# Fitting a nanobody to a Colwellia DUF3016 protein

An aspartate sits on a β-strand of the DUF3016 domain-containing protein from Colwellia, directly after two tyrosines. It is a charged group in a patch rich in aromatic rings, and the starting nanobody reaches it with its CDR3 loop.

Target sequence: MRLSKSVLFTALLSLLFISSANSHSTKQVDNWLEFCPNIQLCFDRPTSLKPTNVQMIDSLAGQLENEHLTLYYDLGLYSSTFTELTSAVKKPVVVNGHKGTILIVKNKMALTIPHVSDNMRFSMLIEFKGSLQREKGERIFNSIKFNL

Starting nanobody (VHH): EVQLVESGGGLVQPGGSLRLSCAASGFTISKYYVSWVRQAPGKGLEWIGRINPEGEAGYNPSLKSLVTISRDNSKNTLYLQMNSLRAEDTATYYCARGDPDSVFAYLDLKKLKYWGQGTTVTVSS

This is the structural model for those sequences.
Amino acid sequence: MRLSKSVLFTALLSLLFISSANSHSTKQVDNWLEFCPNIQLCFDRPTSLKPTNVQMIDSLAGQLENEHLTLYYDLGLYSSTFTELTSAVKKPVVVNGHKGTILIVKNKMALTIPHVSDNMRFSMLIEFKGSLQREKGERIFNSIKFNL
Amino acid sequence: EVQLVESGGGLVQPGGSLRLSCAASGFTISKYYVSWVRQAPGKGLEWIGRINPEGEAGYNPSLKSLVTISRDNSKNTLYLQMNSLRAEDTATYYCARGDPDSVFAYLDLKKLKYWGQGTTVTVSS
Repeated sequence: MRLSKSVLFTALLSLLFISSANSHSTKQVDNWLEFCPNIQLCFDRPTSLKPTNVQMIDSLAGQLENEHLTLYYDLGLYSSTFTELTSAVKKPVVVNGHKGTILIVKNKMALTIPHVSDNMRFSMLIEFKGSLQREKGERIFNSIKFNL
Repeated sequence: EVQLVESGGGLVQPGGSLRLSCAASGFTISKYYVSWVRQAPGKGLEWIGRINPEGEAGYNPSLKSLVTISRDNSKNTLYLQMNSLRAEDTATYYCARGDPDSVFAYLDLKKLKYWGQGTTVTVSS
């Protein structure tokens, strides 16, 4: 009289191992939409990243936020060049046919395009609330379109 | 220690002009975005404008015709010139800045961490 209880335990452990579900990939979390604050500027963003109320200035500027990041943009004559980000790793890029620079420091990614047109600069800053998500930031930057 | 000290407030008549000063110490004013903000009695904060490190100013559109922001780097001082003053311009006026790596603090008033004590402007006959 010896019924092995270890066989039953091993089978349950195998089922628990298989049922540990891939919950990190849902279609709603990965959905993207184009955001165009006006006809001059569009970029793609996650659907959860929504515009916030910000004080108007005399350029096309704004903020979007979700639980993972805050995004700022400014299209204007005096848009930031990020000179205060002195420790950033810099990467040259071309965005919508314009030469620019990506700056990466800590949990922040920035883009500056000094010459979108005559007297028109563009800047964007992404502040991640957790770990840097470089692929997400680069997807947003590479999606930028100007209609000037 | 970071300090901002506003001065130049006082009593002025309607239609008058006034220049406010903001003396900065403990940091180089030309390395930061620095804002002017006001608060009328019994009201919330109203952002007036800011100056960037390059010396370029941007304004609240509702106030742009009334104000000019300038900076004197040799004095480490920010200025607010106000013209054609009205009774509704009665307020306490502050200069403020954010952290060094918070380049968009002017779009989000909660990012303005360092404030002066303010200087009071009263527009009254």

All structures and binding effects here are model predictions, so experiments might disagree. Residues are numbered sequentially along each chain, without an antibody numbering scheme, which makes that aspartate D74. Each step is compared with the parent sequence, the best design up to that point.

## 1. S102E

With S102E in CDR3, the modelled interaction gets stronger. The serine has no steady contact, and the glutamate merely lies near the like-charged target E127, so the contacts do not explain the gain. S102E joins the parent sequence.

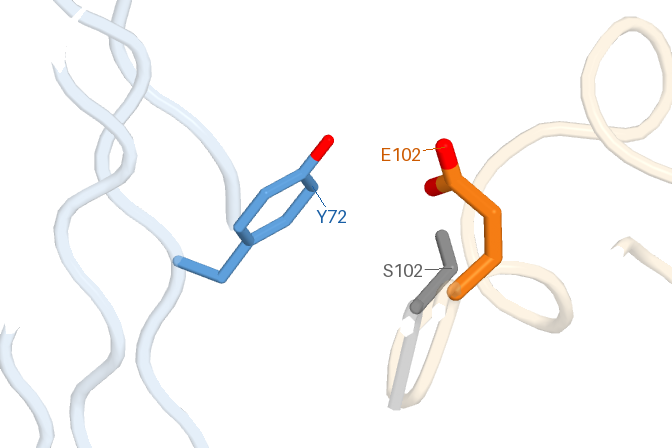
S102E near target Y72, with the old side chain in gray, the new one in orange and target residues in blue. Only one of the repeated predictions is pictured each time, with dashes for its possible hydrogen bonds; the description keeps to bonds found in a majority of the models.

## 2. E56R

Reversing a CDR2 charge with E56R is predicted to be neutral. The glutamate lies against target Y78 and forms a salt bridge with R121. Arginine keeps the ring contact and hydrogen-bonds to the target's L77 backbone, but brings positive charge close to R121. Binder E54 now pairs with R121, which may compensate. The parent sequence keeps E56.

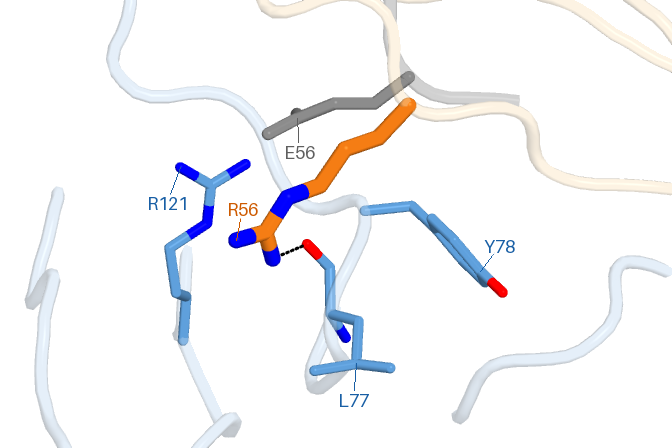
E56R beside target L77, Y78 and R121.

## 3. Y59F

Computed binding holds steady with Y59F in CDR2, and the substitution is not kept. Both residues hydrogen-bond to target D58 through their backbone, which probably explains why the hydroxyl is dispensable.

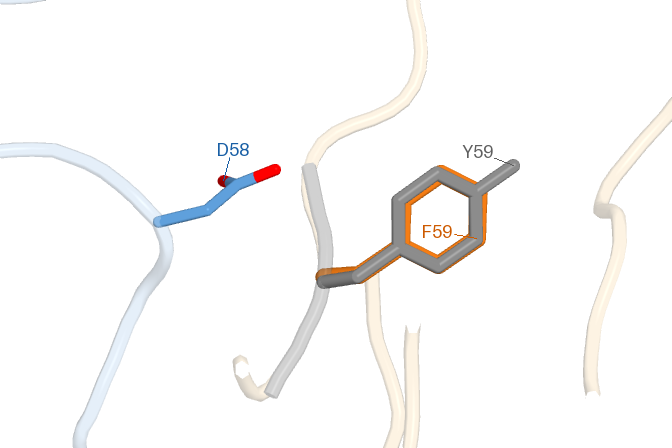
Y59F with target D58.

## 4. K111W

K111W in CDR3 is expected to hurt. In the parent sequence the lysine only grazes target Y72, whereas tryptophan rests against it. Elsewhere, however, the binder loses hydrogen bonds from Y33 to target S80 and from E54 to target T83, and its W47 leaves target Q55. The bulky ring may shift the whole nanobody. K111 stays.

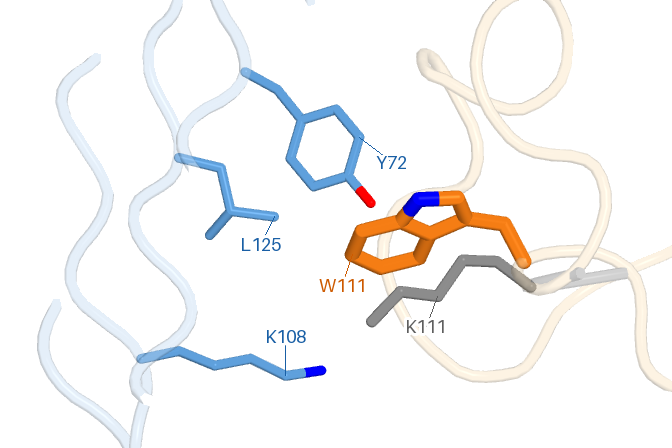
K111W with target Y72, K108 and L125, the old binder overlaid on the new pose.

## 5. V103P

V103P in CDR3 is predicted to be harmless. Proline preserves the valine's contacts with target F82 and E84 and adds L125. Binder Y33 and F104 also gain packing, while hydrogen bonds to target T83 and K108 disappear. These changes plausibly cancel, and valine remains.

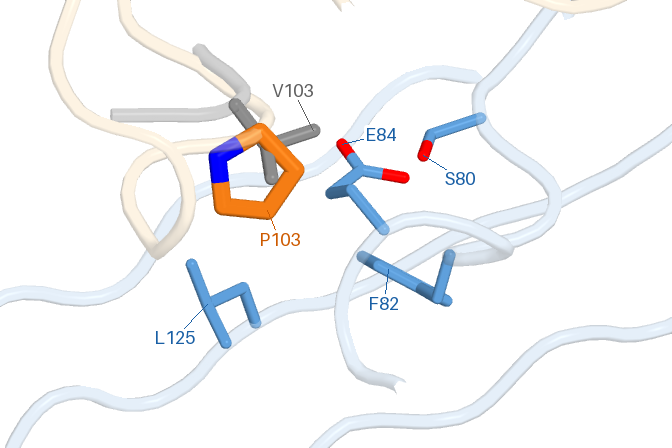
V103P among target S80, F82, E84 and L125.

## 6. E56L

The modelled interaction is about as strong with E56L as without it. Leucine still leans on target Y78 but cannot form the salt bridge with R121. As in step 2, binder E54 takes over that pairing and lets go of target T83. The parent sequence is unchanged.

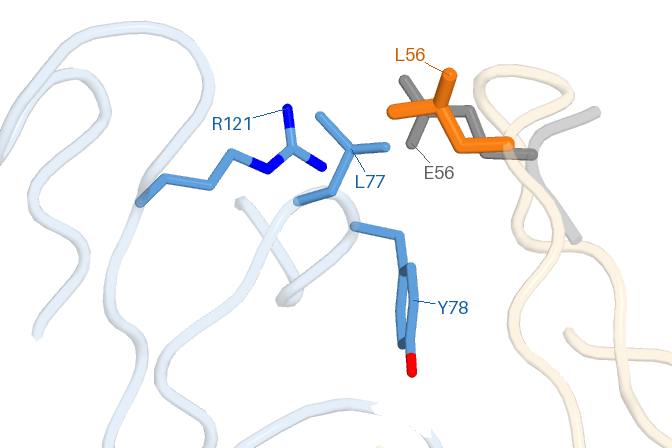
E56L beside target L77, Y78 and R121.

## 7. N52R and V103I

When N52R in CDR2 is combined with V103I, computed binding goes down. The asparagine only brushes target Y78 and R121. Arginine hydrogen-bonds to the Y78 backbone but sits near the positive R121, which loses its salt bridge to binder E56. Isoleucine keeps the valine's contacts and adds target L85. Charge repulsion is a plausible cause, though neither substitution is tested alone. Both are dropped.

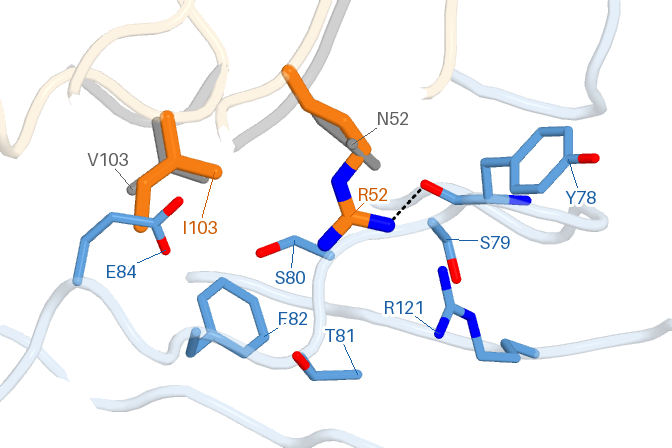
N52R and V103I with target Y78, S80, F82, E84 and R121.

## 8. D101E and Y106R

The CDR3 pair D101E and Y106R is predicted to be strongly deleterious. In the parent sequence, D101 forms a salt bridge and a backbone hydrogen bond with target K108, while Y106 lies on target I57 and hydrogen-bonds to D74. The variant cannot be placed reliably on the target, so its contacts are unknown, and the loss cannot be assigned to either substitution. Neither is kept.

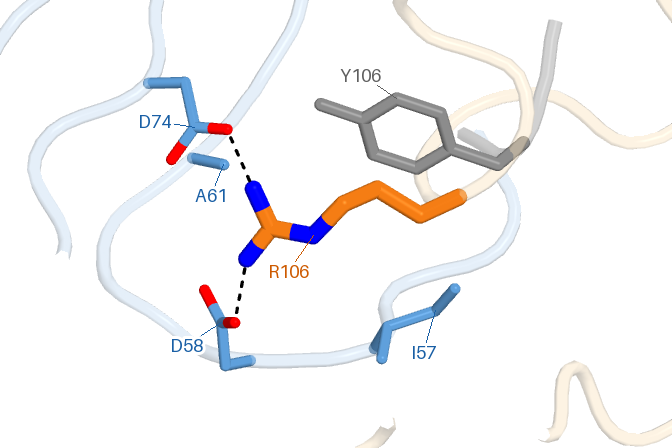
Y106R with target I57, D58, A61 and D74.

## 9. D108N

D108N in CDR3 leaves computed binding about where it was. Aspartate and asparagine both skim target Q55 and Q63, so the charge seems to matter little in this parent sequence. D108 is retained.

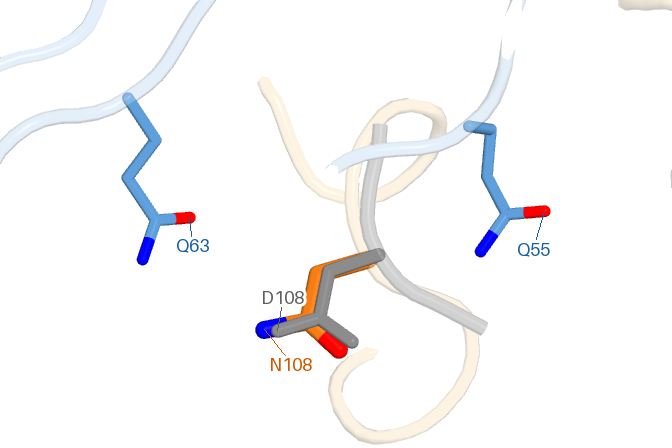
D108N near target Q55 and Q63.

## 10. G58Y

G58Y in CDR2 is predicted to be beneficial. Glycine, with no side chain, scarcely reaches target I57 and D58. Tyrosine settles against target I57, S59, D74 and Y78, and hydrogen-bonds to D74 and the backbone of Y78 and S79. It appears to fill vacant space, with a ring for the nonpolar surfaces and a hydroxyl for the polar groups.

Binder L107 also gains contact with target I57, although D101 loses its backbone hydrogen bond to target K108. G58Y is carried forward alongside S102E.

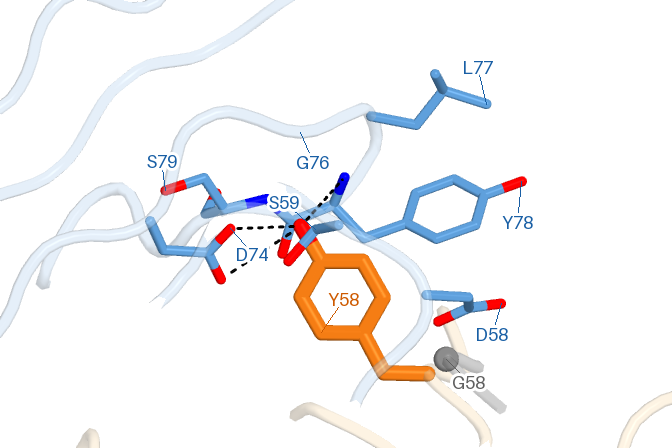
G58Y among target D58, S59, D74, Y78 and S79.

## 11. D101Y

The modelled interaction gets much weaker with D101Y. Tyrosine lies against target L85 and K108 but gives up the aspartate's salt bridge to K108. Farther away, some contacts form while others break, including the backbone pairing of binder Y59 with target D58. Both the lost charge pair and a shifted fit may contribute. The substitution is discarded.

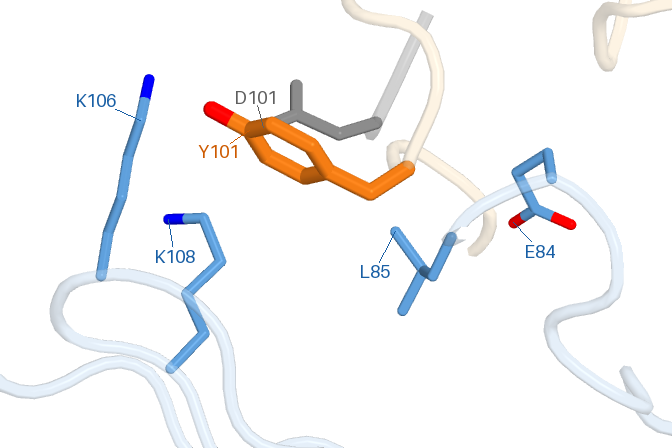
D101Y with target E84, L85, K106 and K108.

## 12. P53F

P53F in CDR2 is predicted to be harmful. Proline has no lasting target contact here, while phenylalanine reaches target T83 and E84, so contacts alone do not account for the result. Proline's rigidity may help shape the loop, and it stays.

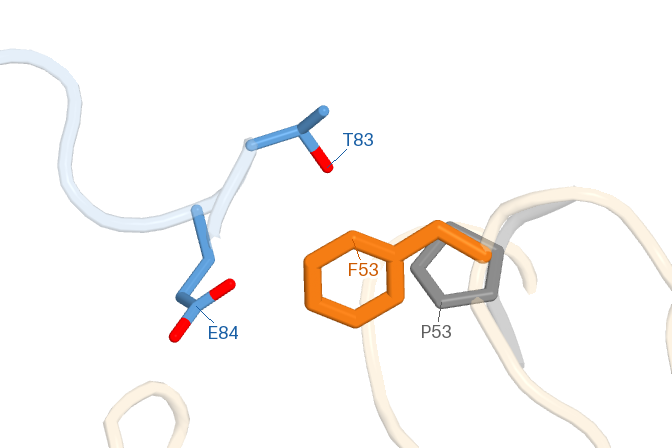
P53F beside target T83 and E84.

## 13. Y58R

Computed binding falls with Y58R. Arginine forms salt bridges with target D58 and D74, hydrogen-bonds to S59 and still touches Y78. It lacks the tyrosine's I57 contact and bonds to the Y78 and S79 backbone, and binder R50 and Y59 lose hydrogen bonds too. This pocket seems to reward tyrosine's shape more than a complementary charge, and Y58 remains.

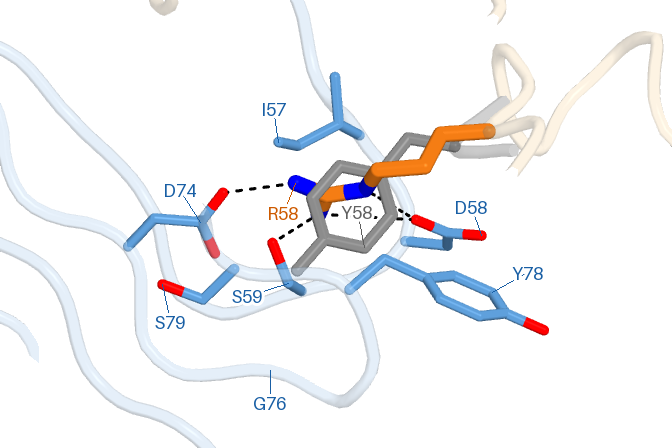
Y58R among target I57, D58, S59, D74, Y78 and S79.

## 14. D108N

On the parent sequence that now carries Y58, D108N is expected to hurt badly. Locally little changes: the aspartate lightly touches target Q55, Q63 and Y72, and asparagine still grazes Q63 and Y72. Elsewhere, binder W47 loses its packing against target Q55 and I57, R50 releases the target's Y78 backbone, and new hydrogen bonds form to target Q55 and E84.

The nanobody appears to sit differently, for reasons the local contacts leave unclear. The same substitution was predicted to be neutral in step 9, so tolerance can depend on the surrounding sequence. D108 stays.

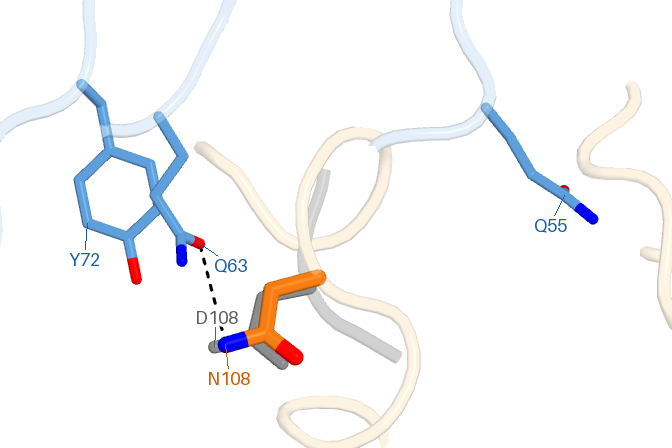
D108N near target Q55, Q63 and Y72.

## 15. D101L and E102D

Together, D101L and E102D are predicted to be helpful. Leucine gives up the salt bridge to target K108 and nestles among F82, L85, V105, K108 and L125. Next door, binder D102 takes over the salt bridge while staying near target E127, as the glutamate did.

The pair seems to divide the work, with one residue covering a hydrophobic patch and the other pairing with the lysine. D101Y had no such replacement bridge. Neither substitution is tested alone, so they share the credit, and both enter the parent sequence.

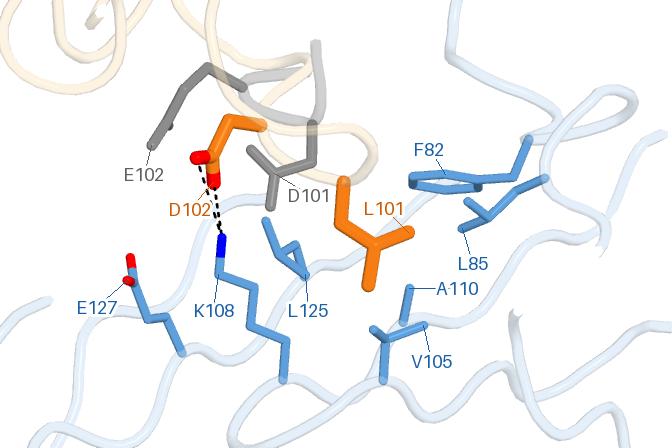
D101L and E102D with target F82, L85, V105, K108, L125 and E127.

## 16. E56R

Applied to this parent sequence, E56R sends computed binding sharply down. The glutamate's salt bridge with target R121 is exchanged for contact with Y78. Unlike in steps 2 and 6, binder E54 does not pick up the bridge, which may explain the different outcome. E56 is kept.

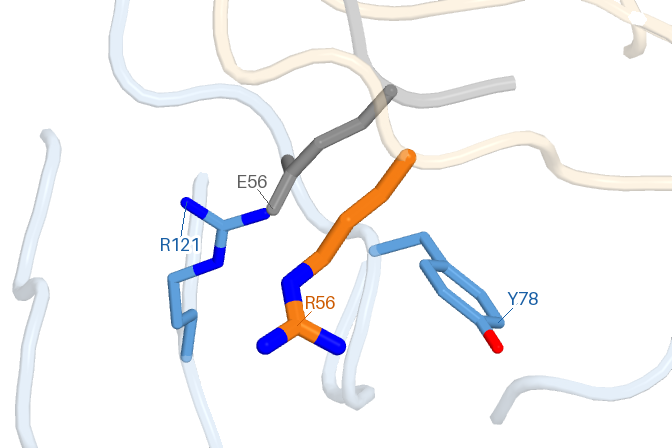
E56R beside target Y78 and R121.

## What this target wants

The best design is the one from step 15. It differs from the start by G58Y, D101L and S102D. Its modelled interaction is much stronger than the starting nanobody's, and its interface is predicted with confidence.

Final nanobody: EVQLVESGGGLVQPGGSLRLSCAASGFTISKYYVSWVRQAPGKGLEWIGRINPEGEAYYNPSLKSLVTISRDNSKNTLYLQMNSLRAEDTATYYCARGDPLDVFAYLDLKKLKYWGQGTTVTVSS

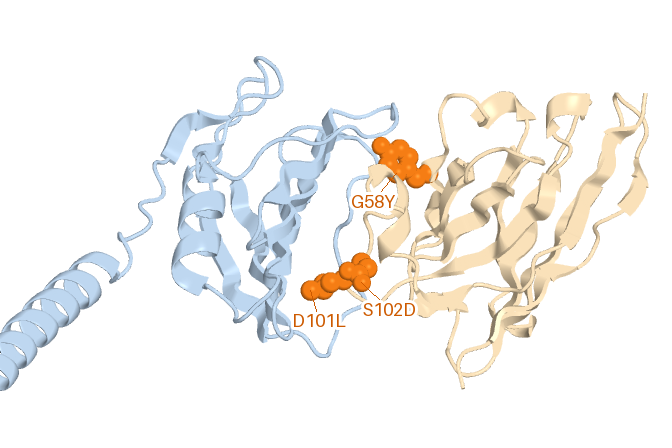
The final complex, with the target in pale blue, the binder in pale orange and side chains that differ from the start as orange spheres.

Around target I57, D74 and Y78, the predictions favor aromatic residues that can also hydrogen-bond, here binder Y58 and Y106. By target F82, L85 and L125, they favor leucine at binder position 101 together with aspartate at 102 to pair with target K108. Binder V103, F104 and L107 extend the nonpolar surface, and framework W47 and P61 cover the target loop around I57, though of these only V103 was varied.

Charged binder residues complete the modelled interface. E56 pairs with target R121, K64 with target D58 and K111 with target E127, while D108 hydrogen-bonds to target Q63 and Y72.

The predictions argue against leaving target K108 or R121 without an acidic partner. On the binder, they disfavor arginine at 58, the large rings tried at 53, 101 and 111, and the pairs N52R with V103I and D101E with Y106R. E56R and D108N look harmless in an early parent sequence but are predicted to be very costly in later ones, so a tolerated substitution deserves rechecking whenever the interface changes.